# Antibody edits against the flagellar export chaperone FliS

The target was the flagellar export chaperone FliS from Bacillota.

Target sequence: MNDPYKNYKDNSINTMTRGEQLILLLDKAVQRLTIVSLMMEDGNFTEAIINLNKTRDIFNYLMACLDKKFEFATDLLQLYSFINAEIVKAAGKKDKTAIDNLIPIVIELRDTWKEAEKLARINK

Starting antibody Fv, with heavy and light chains each numbered sequentially: VH: EVQLQESGPSLVKPSQTLSLTCSVTGDTSKLARWNWIRKFPGNKLEYMGYIFFEDNTKYNPSLKSRISITRDTSKNQYYLQLNSVTTEDTATYYCARSLFMGAMDYWGQGTTLTVSS VL: DVLMTQTPLSLPVSLGDQASISCRSSQSLVDSNGVNYLEWYLQKPGQSPKLLIYKASNRASGVPDRFSGSGSGTDFTLKISRVEAEDLGVYYCFQLRHSPSTFGAGTKLELK

A model of the two together, with the target as the first chain:
Amino acid sequence: MNDPYKNYKDNSINTMTRGEQLILLLDKAVQRLTIVSLMMEDGNFTEAIINLNKTRDIFNYLMACLDKKFEFATDLLQLYSFINAEIVKAAGKKDKTAIDNLIPIVIELRDTWKEAEKLARINK
Amino acid sequence: EVQLQESGPSLVKPSQTLSLTCSVTGDTSKLARWNWIRKFPGNKLEYMGYIFFEDNTKYNPSLKSRISITRDTSKNQYYLQLNSVTTEDTATYYCARSLFMGAMDYWGQGTTLTVSS
Amino acid sequence: DVLMTQTPLSLPVSLGDQASISCRSSQSLVDSNGVNYLEWYLQKPGQSPKLLIYKASNRASGVPDRFSGSGSGTDFTLKISRVEAEDLGVYYCFQLRHSPSTFGAGTKLELK
């Protein structure tokens, strides 16, 4: 399995909470999808597809690491699977609009974890 | 500002189907759950179920054979259907939003439904 | 179903009093990550329920700091440090750890 953390310095990731690690991956996913949208606008589909594959690696990792006992695990699994399926379709159709529609979904998911991590720090 | 409003009939006869609409304005969320709750005479609350992203639903098992929650995303409307009602279904019905992994932060005003022959 | 037992069912107070409401669940509400799936709602007369506390101890947006939630597992407490007239109504605890999600019977906070 591709490790989406391998592009980060290992020591800083190893000291992060699980919530901080999730936020980092989701930030990276937002960044990659945003760059893909620009690459597609410019007609650079070769680089867009490379970045889409790296984005899929993030969500594959999140699905593989999902705690199935988590109250929202079923909803998260459905959401991650949807995002990956949309990425595959957008890559095949070179569909910038499909990518642009995914960006706010991934942003809202990231912001959900940001709020949860903020509350955990306040309560510790 | 997010606003929810329930609408539908105030009176239904036993054995009929209750149908209610939750109309939503001001919501920008992509990942909310849209919940239905009812309050019986005597102030007891019951959680009925929700609809989530891509029409995933989850229902209270006590209602599973009778309940259906659906939506029309083009109208920002969410629908509760409850089949084969009895006088025990007399209640005030609420719809409520919860953000993903969050609590029910916005509620409708409620609509009272009486089941009477 | 998880039974949520609230005590007391009626709580007469004077304005400025401290108030304390207990909620006990028949099953643990904590998950493997230490999160307690317990919420508190207030329904004022003639209004819809309003979220006060989520995940046992976190105040919702706009909720005054005189409200505090505590507890873990099966025993939870809502405290109001100085009751104001706007705090009167029925308080419900709610669990969403176990299907079906269930409410407590409510605690009516009322003036003596």
């Amino acid at each position: 399995m591709n490790d989406p953390y391998k592009n980060y310095k290992d020591n800083s990731i190893n000291t992060m909470t699980r919530g901080e690690q999730l936020i980092l991956l989701l930030d990276k996913a937002v960044q990659r999808l945003t760059i893909v949208s620009l690459m597609m606008e410019d007609g650079n589909f070769t680089e867009a597809i490379i970045n889409l594959n790296k984005t899929r690696d993030i969500f594959n990792y999140l699905m593989a690491c999902l705690d199935k006992k988590f109250e929202f695990a079923t909803d998260l699994l459905q959401l991650y699977s949807f995002i990956n399926a949309e990425i595959v379709k957008a890559a095949g159709k070179k569909d910038k609009t499909a990518i642009d529609n995914l960006i706010p979904i991934v942003i809202e998911l990231r912001d959900t974890w940001k709020e949860a991590e903020k509350l955990a720090r306040i309560n510790k | 500002e997010v606003q929810l409003q329930e609408s539908g009939p105030s009176l239904v006869k036993p054995s009929q189907t209750l149908s209610l609409t939750c109309s939503v304005t001001g919501d920008t969320s992509k990942l909310a759950r849209w919940n239905w709750i009812r309050k019986f005479p005597g102030n007891k609350l019951e959680y009925m179920g929700y609809i989530f992203f891509e029409d995933n639903t989850k229902y209270n098992p006590s209602l599973k054979s009778r309940i259906s929650i659906t939506r029309d995303t083009s109208k920002n409307q969410y629908y509760l259907q409850l089949n084969s009602v009895t006088t025990e279904d007399t209640a005030t019905y609420y719809c409520a939003r919860s953000l993903f992994m969050g609590a029910m932060d916005y509620w409708g005003q409620g609509t009272t439904l009486t089941v009477s022959s | 179903d998880v039974l949520m037992t609230q005590t007391p069912l009626s709580l007469p107070v004077s304005l400025g009093d401290q108030a304390s409401i207990s909620c006990r669940s028949s099953q643990s509400l904590v998950d493997s990550n230490g999160v307690n799936y317990l919420e508190w709602y207030l329904q004022k007369p003639g209004q819809s329920p309003k979220l006060l506390i989520y995940k046992a101890s976190n105040r919702a947006s706009g909720v005054p700091d005189r409200f505090s939630g505590s507890g873990s597992g099966t025993d939870f407490t809502l405290k109001i440090s100085r009751v104001e007239a706007e705090d009167l109504g029925v308080y419900y605890c709610f669990q969403l750890r176990h299907s079906p999600s269930t409410f407590g019977a409510g605690t009516k906070l009322e003036l003596k």

All structures and binding effects described here were computed, not measured.

## Round 1: light Y37→K + R97→N

Light Y37 in CDR-L1 rested against target E71, while light R97 in CDR-L3 grazed target K69 and E71. Replacing them left predicted binding essentially unchanged, and neither edit was kept. K37 only brushed target F70 and F72, forming no salt bridge with E71, and N97 stayed at the fringe.

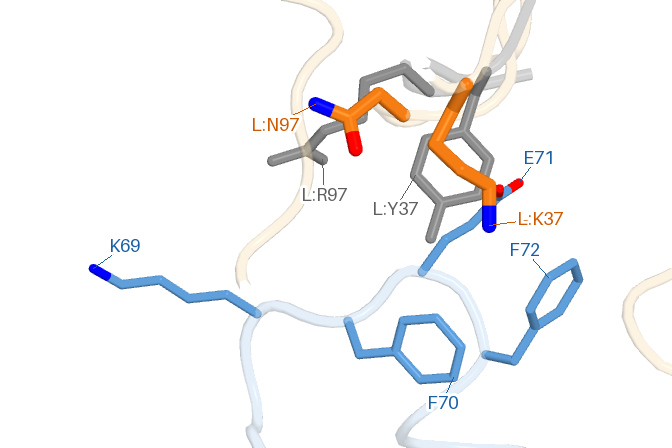
Light Y37→K + R97→N near target K69, F70, E71 and F72, with old side chains in gray, new ones in orange and target residues in blue. These views use one predicted model apiece and draw its polar contacts as dashes; the text goes by what most predictions agree on, which may be fewer bonds.

## Round 2: light V35→L + S101→F

Neither light V35 in CDR-L1 nor light S101 in CDR-L3 had a steady contact with the target. The variant scored above the starting design and became the best design so far. L35 reached a nonpolar helical patch of target A116, L119 and A120, and F101 lay against target E71 and F72. Both larger side chains probably buried additional surface, although their contributions could not be separated.

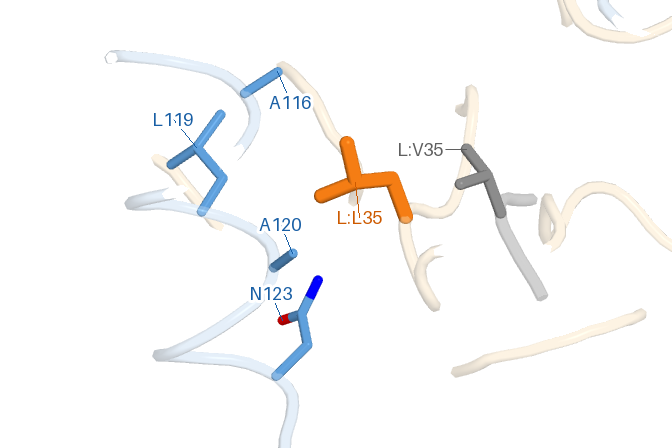
Light V35→L beside target A116, L119, A120 and N123.

## Round 3: heavy S29→D + Y50→R

Heavy S29 in CDR-H1 lay at the edge of target E108, and heavy Y50 in CDR-H2 packed against target D75 and hydrogen-bonded to it. These edits were expected to reduce affinity and were dropped. R50 formed a salt bridge with D75, but D29 placed a negative charge near E108. Repulsion there, or loss of the tyrosine ring, may have outweighed the new ion pair.

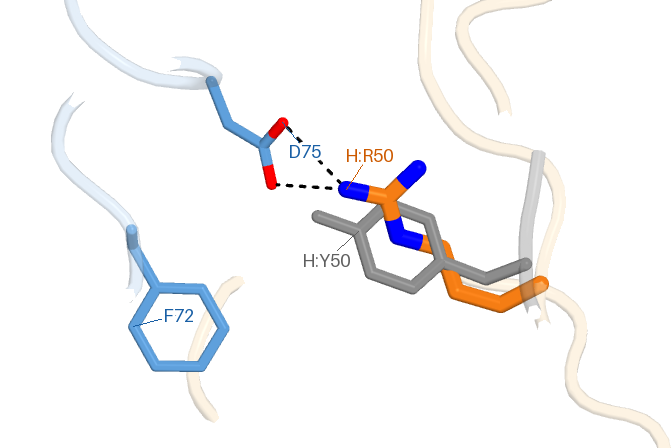
Heavy Y50→R with target F72 and D75.

## Round 4: heavy Y50→T + L99→F

Heavy Y50, the partner of target D75, was changed together with heavy L99, a CDR-H3 residue that skimmed target E108. The pair came out behind the best design so far in the prediction. T50 made no stable contact and F99 remained peripheral, though heavy K58 gained a salt bridge with D75. Both variants lacking Y50 thus fared worse, suggesting that its combination of ring and hydroxyl suited this site.

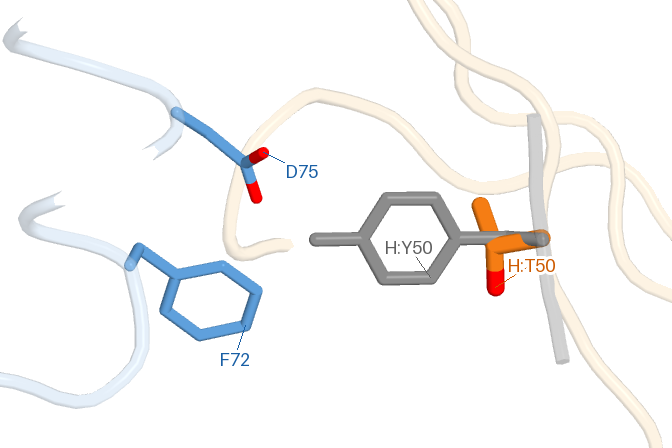
Heavy Y50→T with target F72 and D75.

## Round 5: heavy R33→L + E54→Q

Heavy R33 in CDR-H1 leaned on target F72, but no longer showed the salt bridge to target D75 seen in the starting design. Heavy E54 in CDR-H2 lay against target F82. Predicted binding was improved, and both edits were carried forward. L33 and Q54 kept the same aromatic partners, so the contacts did not explain the gain. Uncharged side chains may have been cheaper to bury in this pose.

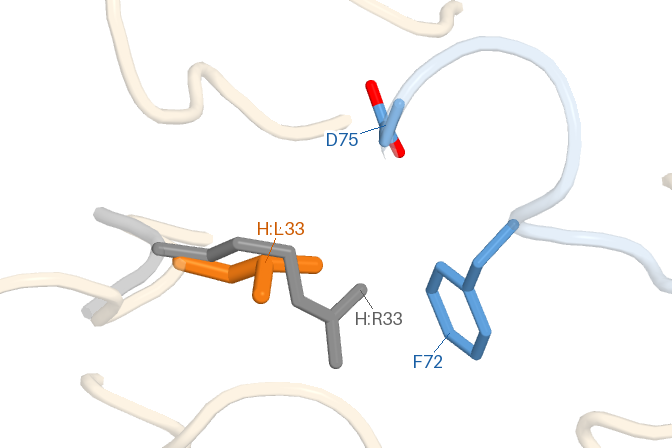
Heavy R33→L with target F72 and D75.

## Round 6: heavy F53→V + light N58→L

Heavy F53 in CDR-H2 covered target L79, F82 and I105, and light N58 in CDR-L2 touched target L119. The edits brought a predicted loss and were discarded. V53 scarcely reached L79, probably being too small to fill this hydrophobic patch. L58 still met L119, but light Y54 and K55 lost their contacts with it, so either edit could have contributed.

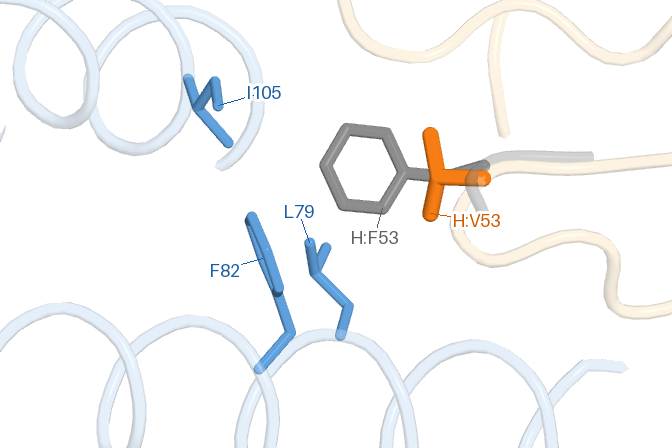
Heavy F53→V facing target L79, F82 and I105.

## Round 7: heavy M101→F + light R97→A

Heavy M101 in CDR-H3 nestled among target F70, F72, T112 and W113, whereas light R97 was marginal to target K69 and E71. The variant scored about level with the best design so far and was not adopted. F101 retained the methionine's partners and added target L76, while A97 just grazed E71. This largely aromatic site appeared to accept either hydrophobic side chain.

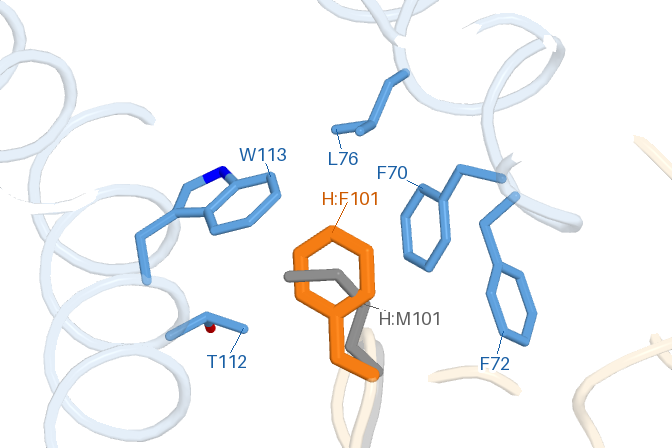
Heavy M101→F among target F70, F72, L76, T112 and W113.

## Round 8: heavy K30→R + light L35→V

Heavy K30 in CDR-H1 lay across target P104 and I105, with a backbone hydrogen bond to target E108. Light L35 covered target A116, L119 and A120. Predicted binding was reduced, so K30 and L35 stayed. R30 reproduced the lysine's contacts, but V35 fell short of its patch. The shorter light-chain residue was the likelier cause, consistent with round 2.

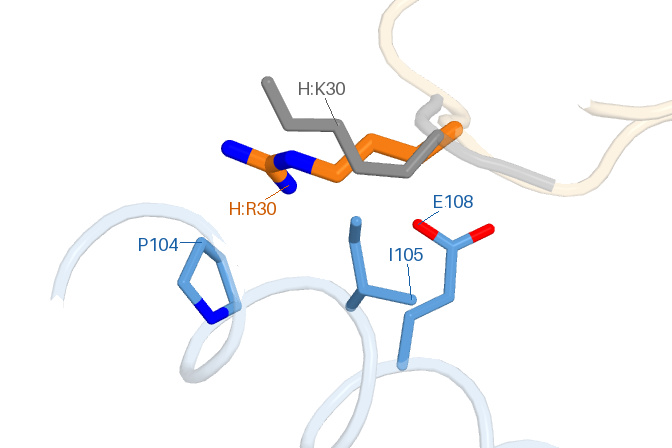
Heavy K30→R with target P104, I105 and E108.

## Round 9: heavy S29→V + L31→I

Heavy S29 had only a glancing contact with target E108. Nearby in CDR-H1, heavy L31 packed against target L79, E108 and L109, and its backbone hydrogen-bonded to E108. The variant scored far below the best design so far and was set aside. V29 made no steady contact, and I31 exchanged L109 for target T112. The backbone bonds to E108 from positions 30 and 31 disappeared, as did the packing of heavy K30. The β-branched side chains may have distorted the loop.

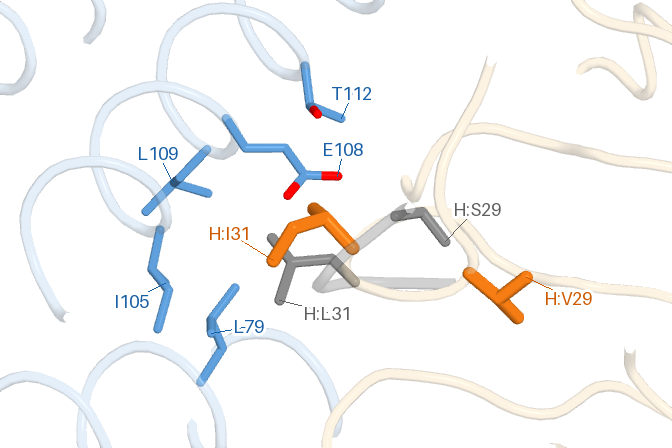
Heavy S29→V + L31→I near target L79, I105, E108, L109 and T112.

## Round 10: heavy L33→R + light L96→S

Heavy L33 rested on target F72, and light L96 in CDR-L3 lightly touched target E71. This pair came out ahead in the prediction and became the best design so far. The restored R33 formed salt bridges with target E71 and D75. S96 remained marginal, but light D31 now met target F70 and light S32 hydrogen-bonded to target D67. Given round 5, arginine's value probably depended on its surroundings, and the smaller S96 may have let the loops settle so that it reached the acids.

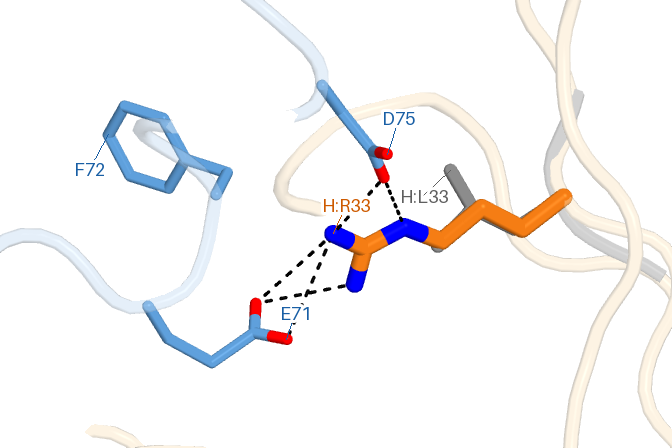
Heavy L33→R with target E71, F72 and D75.

## Round 11: heavy K30→D + F100→Y

Heavy K30 contacted target P104, I105 and E108, while heavy F100 in CDR-H3 sat among target F72, D75, L76, L109 and T112. A large predicted loss followed, and neither edit was retained. D30 kept the backbone bond but lost its packing and brought a like charge close to E108. Y100 held only F72 and T112, perhaps because its hydroxyl fitted poorly among the leucines. Either change could have been costly.

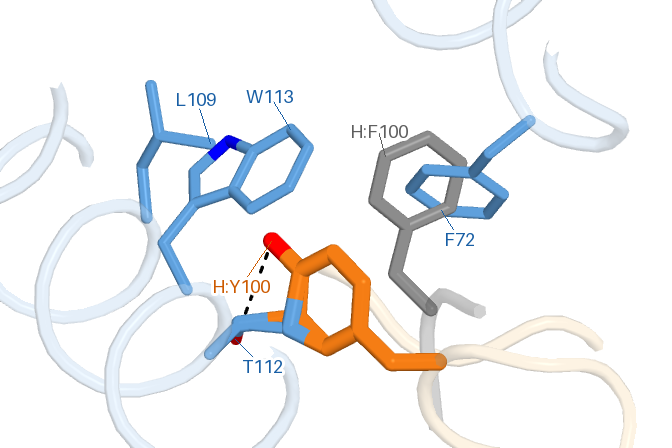
Heavy F100→Y with target F72, L109, T112 and W113, the old binder laid onto the new pose.

## Round 12: light S57→K + F101→L

Light S57 in CDR-L2 hydrogen-bonded to target N123, and light F101 by now leaned only on target E71. The prediction showed no clear change, so S57 and F101 remained. K57 replaced the hydrogen bond with packing against N123, and L101 still met E71. Both positions seemed tolerant.

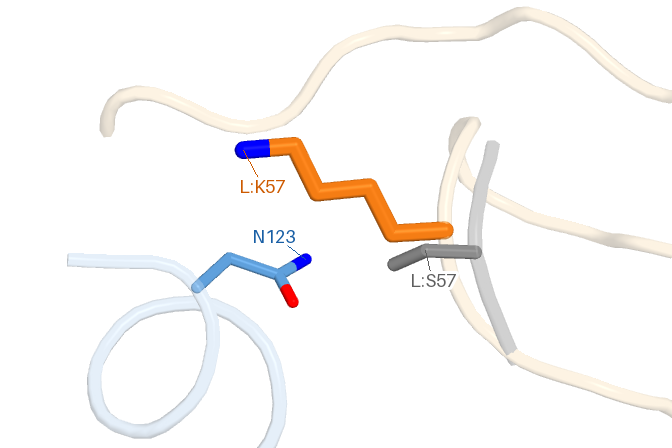
Light S57→K beside target N123.

## Round 13: heavy F100→W + light S96→D

Heavy F100 occupied its site between target F72, D75, L76, L109 and T112, and light S96 brushed target E71. The substitutions were expected to reduce affinity and were not kept. W100 gained target F70 and W113 but left F72 and D75. D96 skimmed E71 and F72, and heavy R33 lost its salt bridge with E71. The bulkier ring or the added acid may have disturbed this charged region.

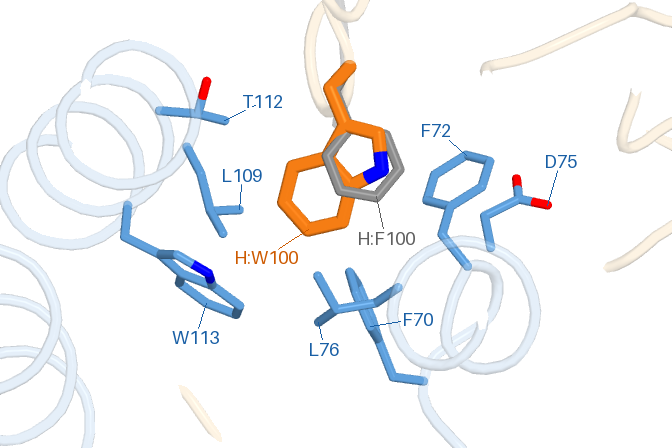
Heavy F100→W among target F70, F72, D75, L76, L109, T112 and W113.

## Round 14: heavy R33→L + F100→N

Heavy R33 paired with target E71 and D75, beside the largely hydrophobic site filled by heavy F100. The variant came out far behind in the prediction and was dropped. It could not be placed on the target with confidence, so no new contacts could be assigned. Since L33 had been accommodated earlier, the small, polar N100 was the stronger suspect, although the salt bridges were also removed.

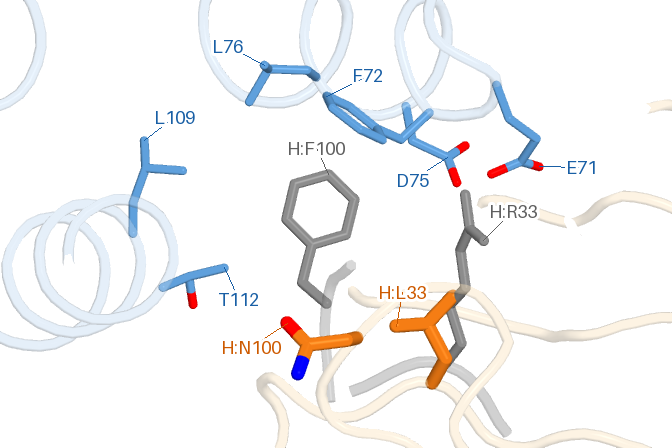
Heavy R33→L + F100→N laid onto the earlier design's pose, with target E71, F72, D75, L76, L109 and T112.

## The final design

The design from round 10 was the best overall, with a confidently modelled interface and a large predicted gain over the start. It carried heavy E54→Q and light V35→L + L96→S + S101→F, heavy position 33 having returned to arginine.

Final sequence: VH: EVQLQESGPSLVKPSQTLSLTCSVTGDTSKLARWNWIRKFPGNKLEYMGYIFFQDNTKYNPSLKSRISITRDTSKNQYYLQLNSVTTEDTATYYCARSLFMGAMDYWGQGTTLTVSS VL: DVLMTQTPLSLPVSLGDQASISCRSSQSLVDSNGLNYLEWYLQKPGQSPKLLIYKASNRASGVPDRFSGSGSGTDFTLKISRVEAEDLGVYYCFQSRHSPFTFGAGTKLELK

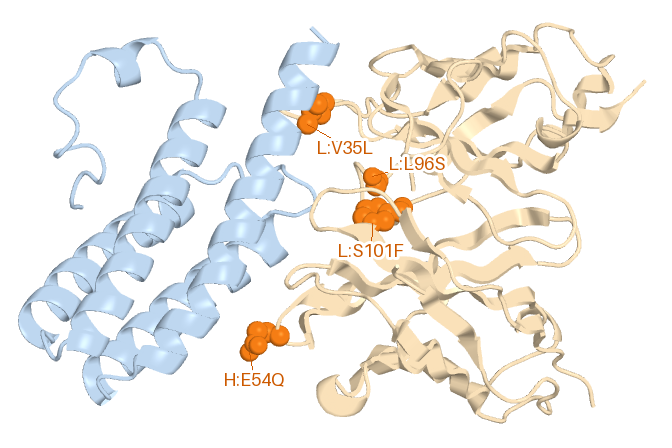
The final complex, with the target in pale blue, the binder in pale orange and side chains that differ from the start as orange spheres.

## What the predictions favored against FliS

Because edits came in pairs, these preferences were inferences. The predictions favored a hydrophobic center: phenylalanine at heavy 100 against target F72, L76 and L109, methionine or phenylalanine at heavy 101 against target W113, and phenylalanine at heavy 53 over target L79, F82 and I105. Leucine at light 35 extended this coverage to target A116, L119 and A120.

Around that center, they favored heavy Y50 at target D75, and heavy R33 where it could bridge target E71 and D75. In CDR-H1 they favored a long basic residue at heavy 30 and leucine at heavy 31, with backbone bonds to target E108 intact. Light 37, 57, 97 and 101 appeared more permissive.

The changes to avoid, on these predictions, were acids near target E108, β-branched residues at heavy 29 and 31, shorter side chains at heavy 50, heavy 53 or light 35, and polar or bulkier replacements for heavy F100.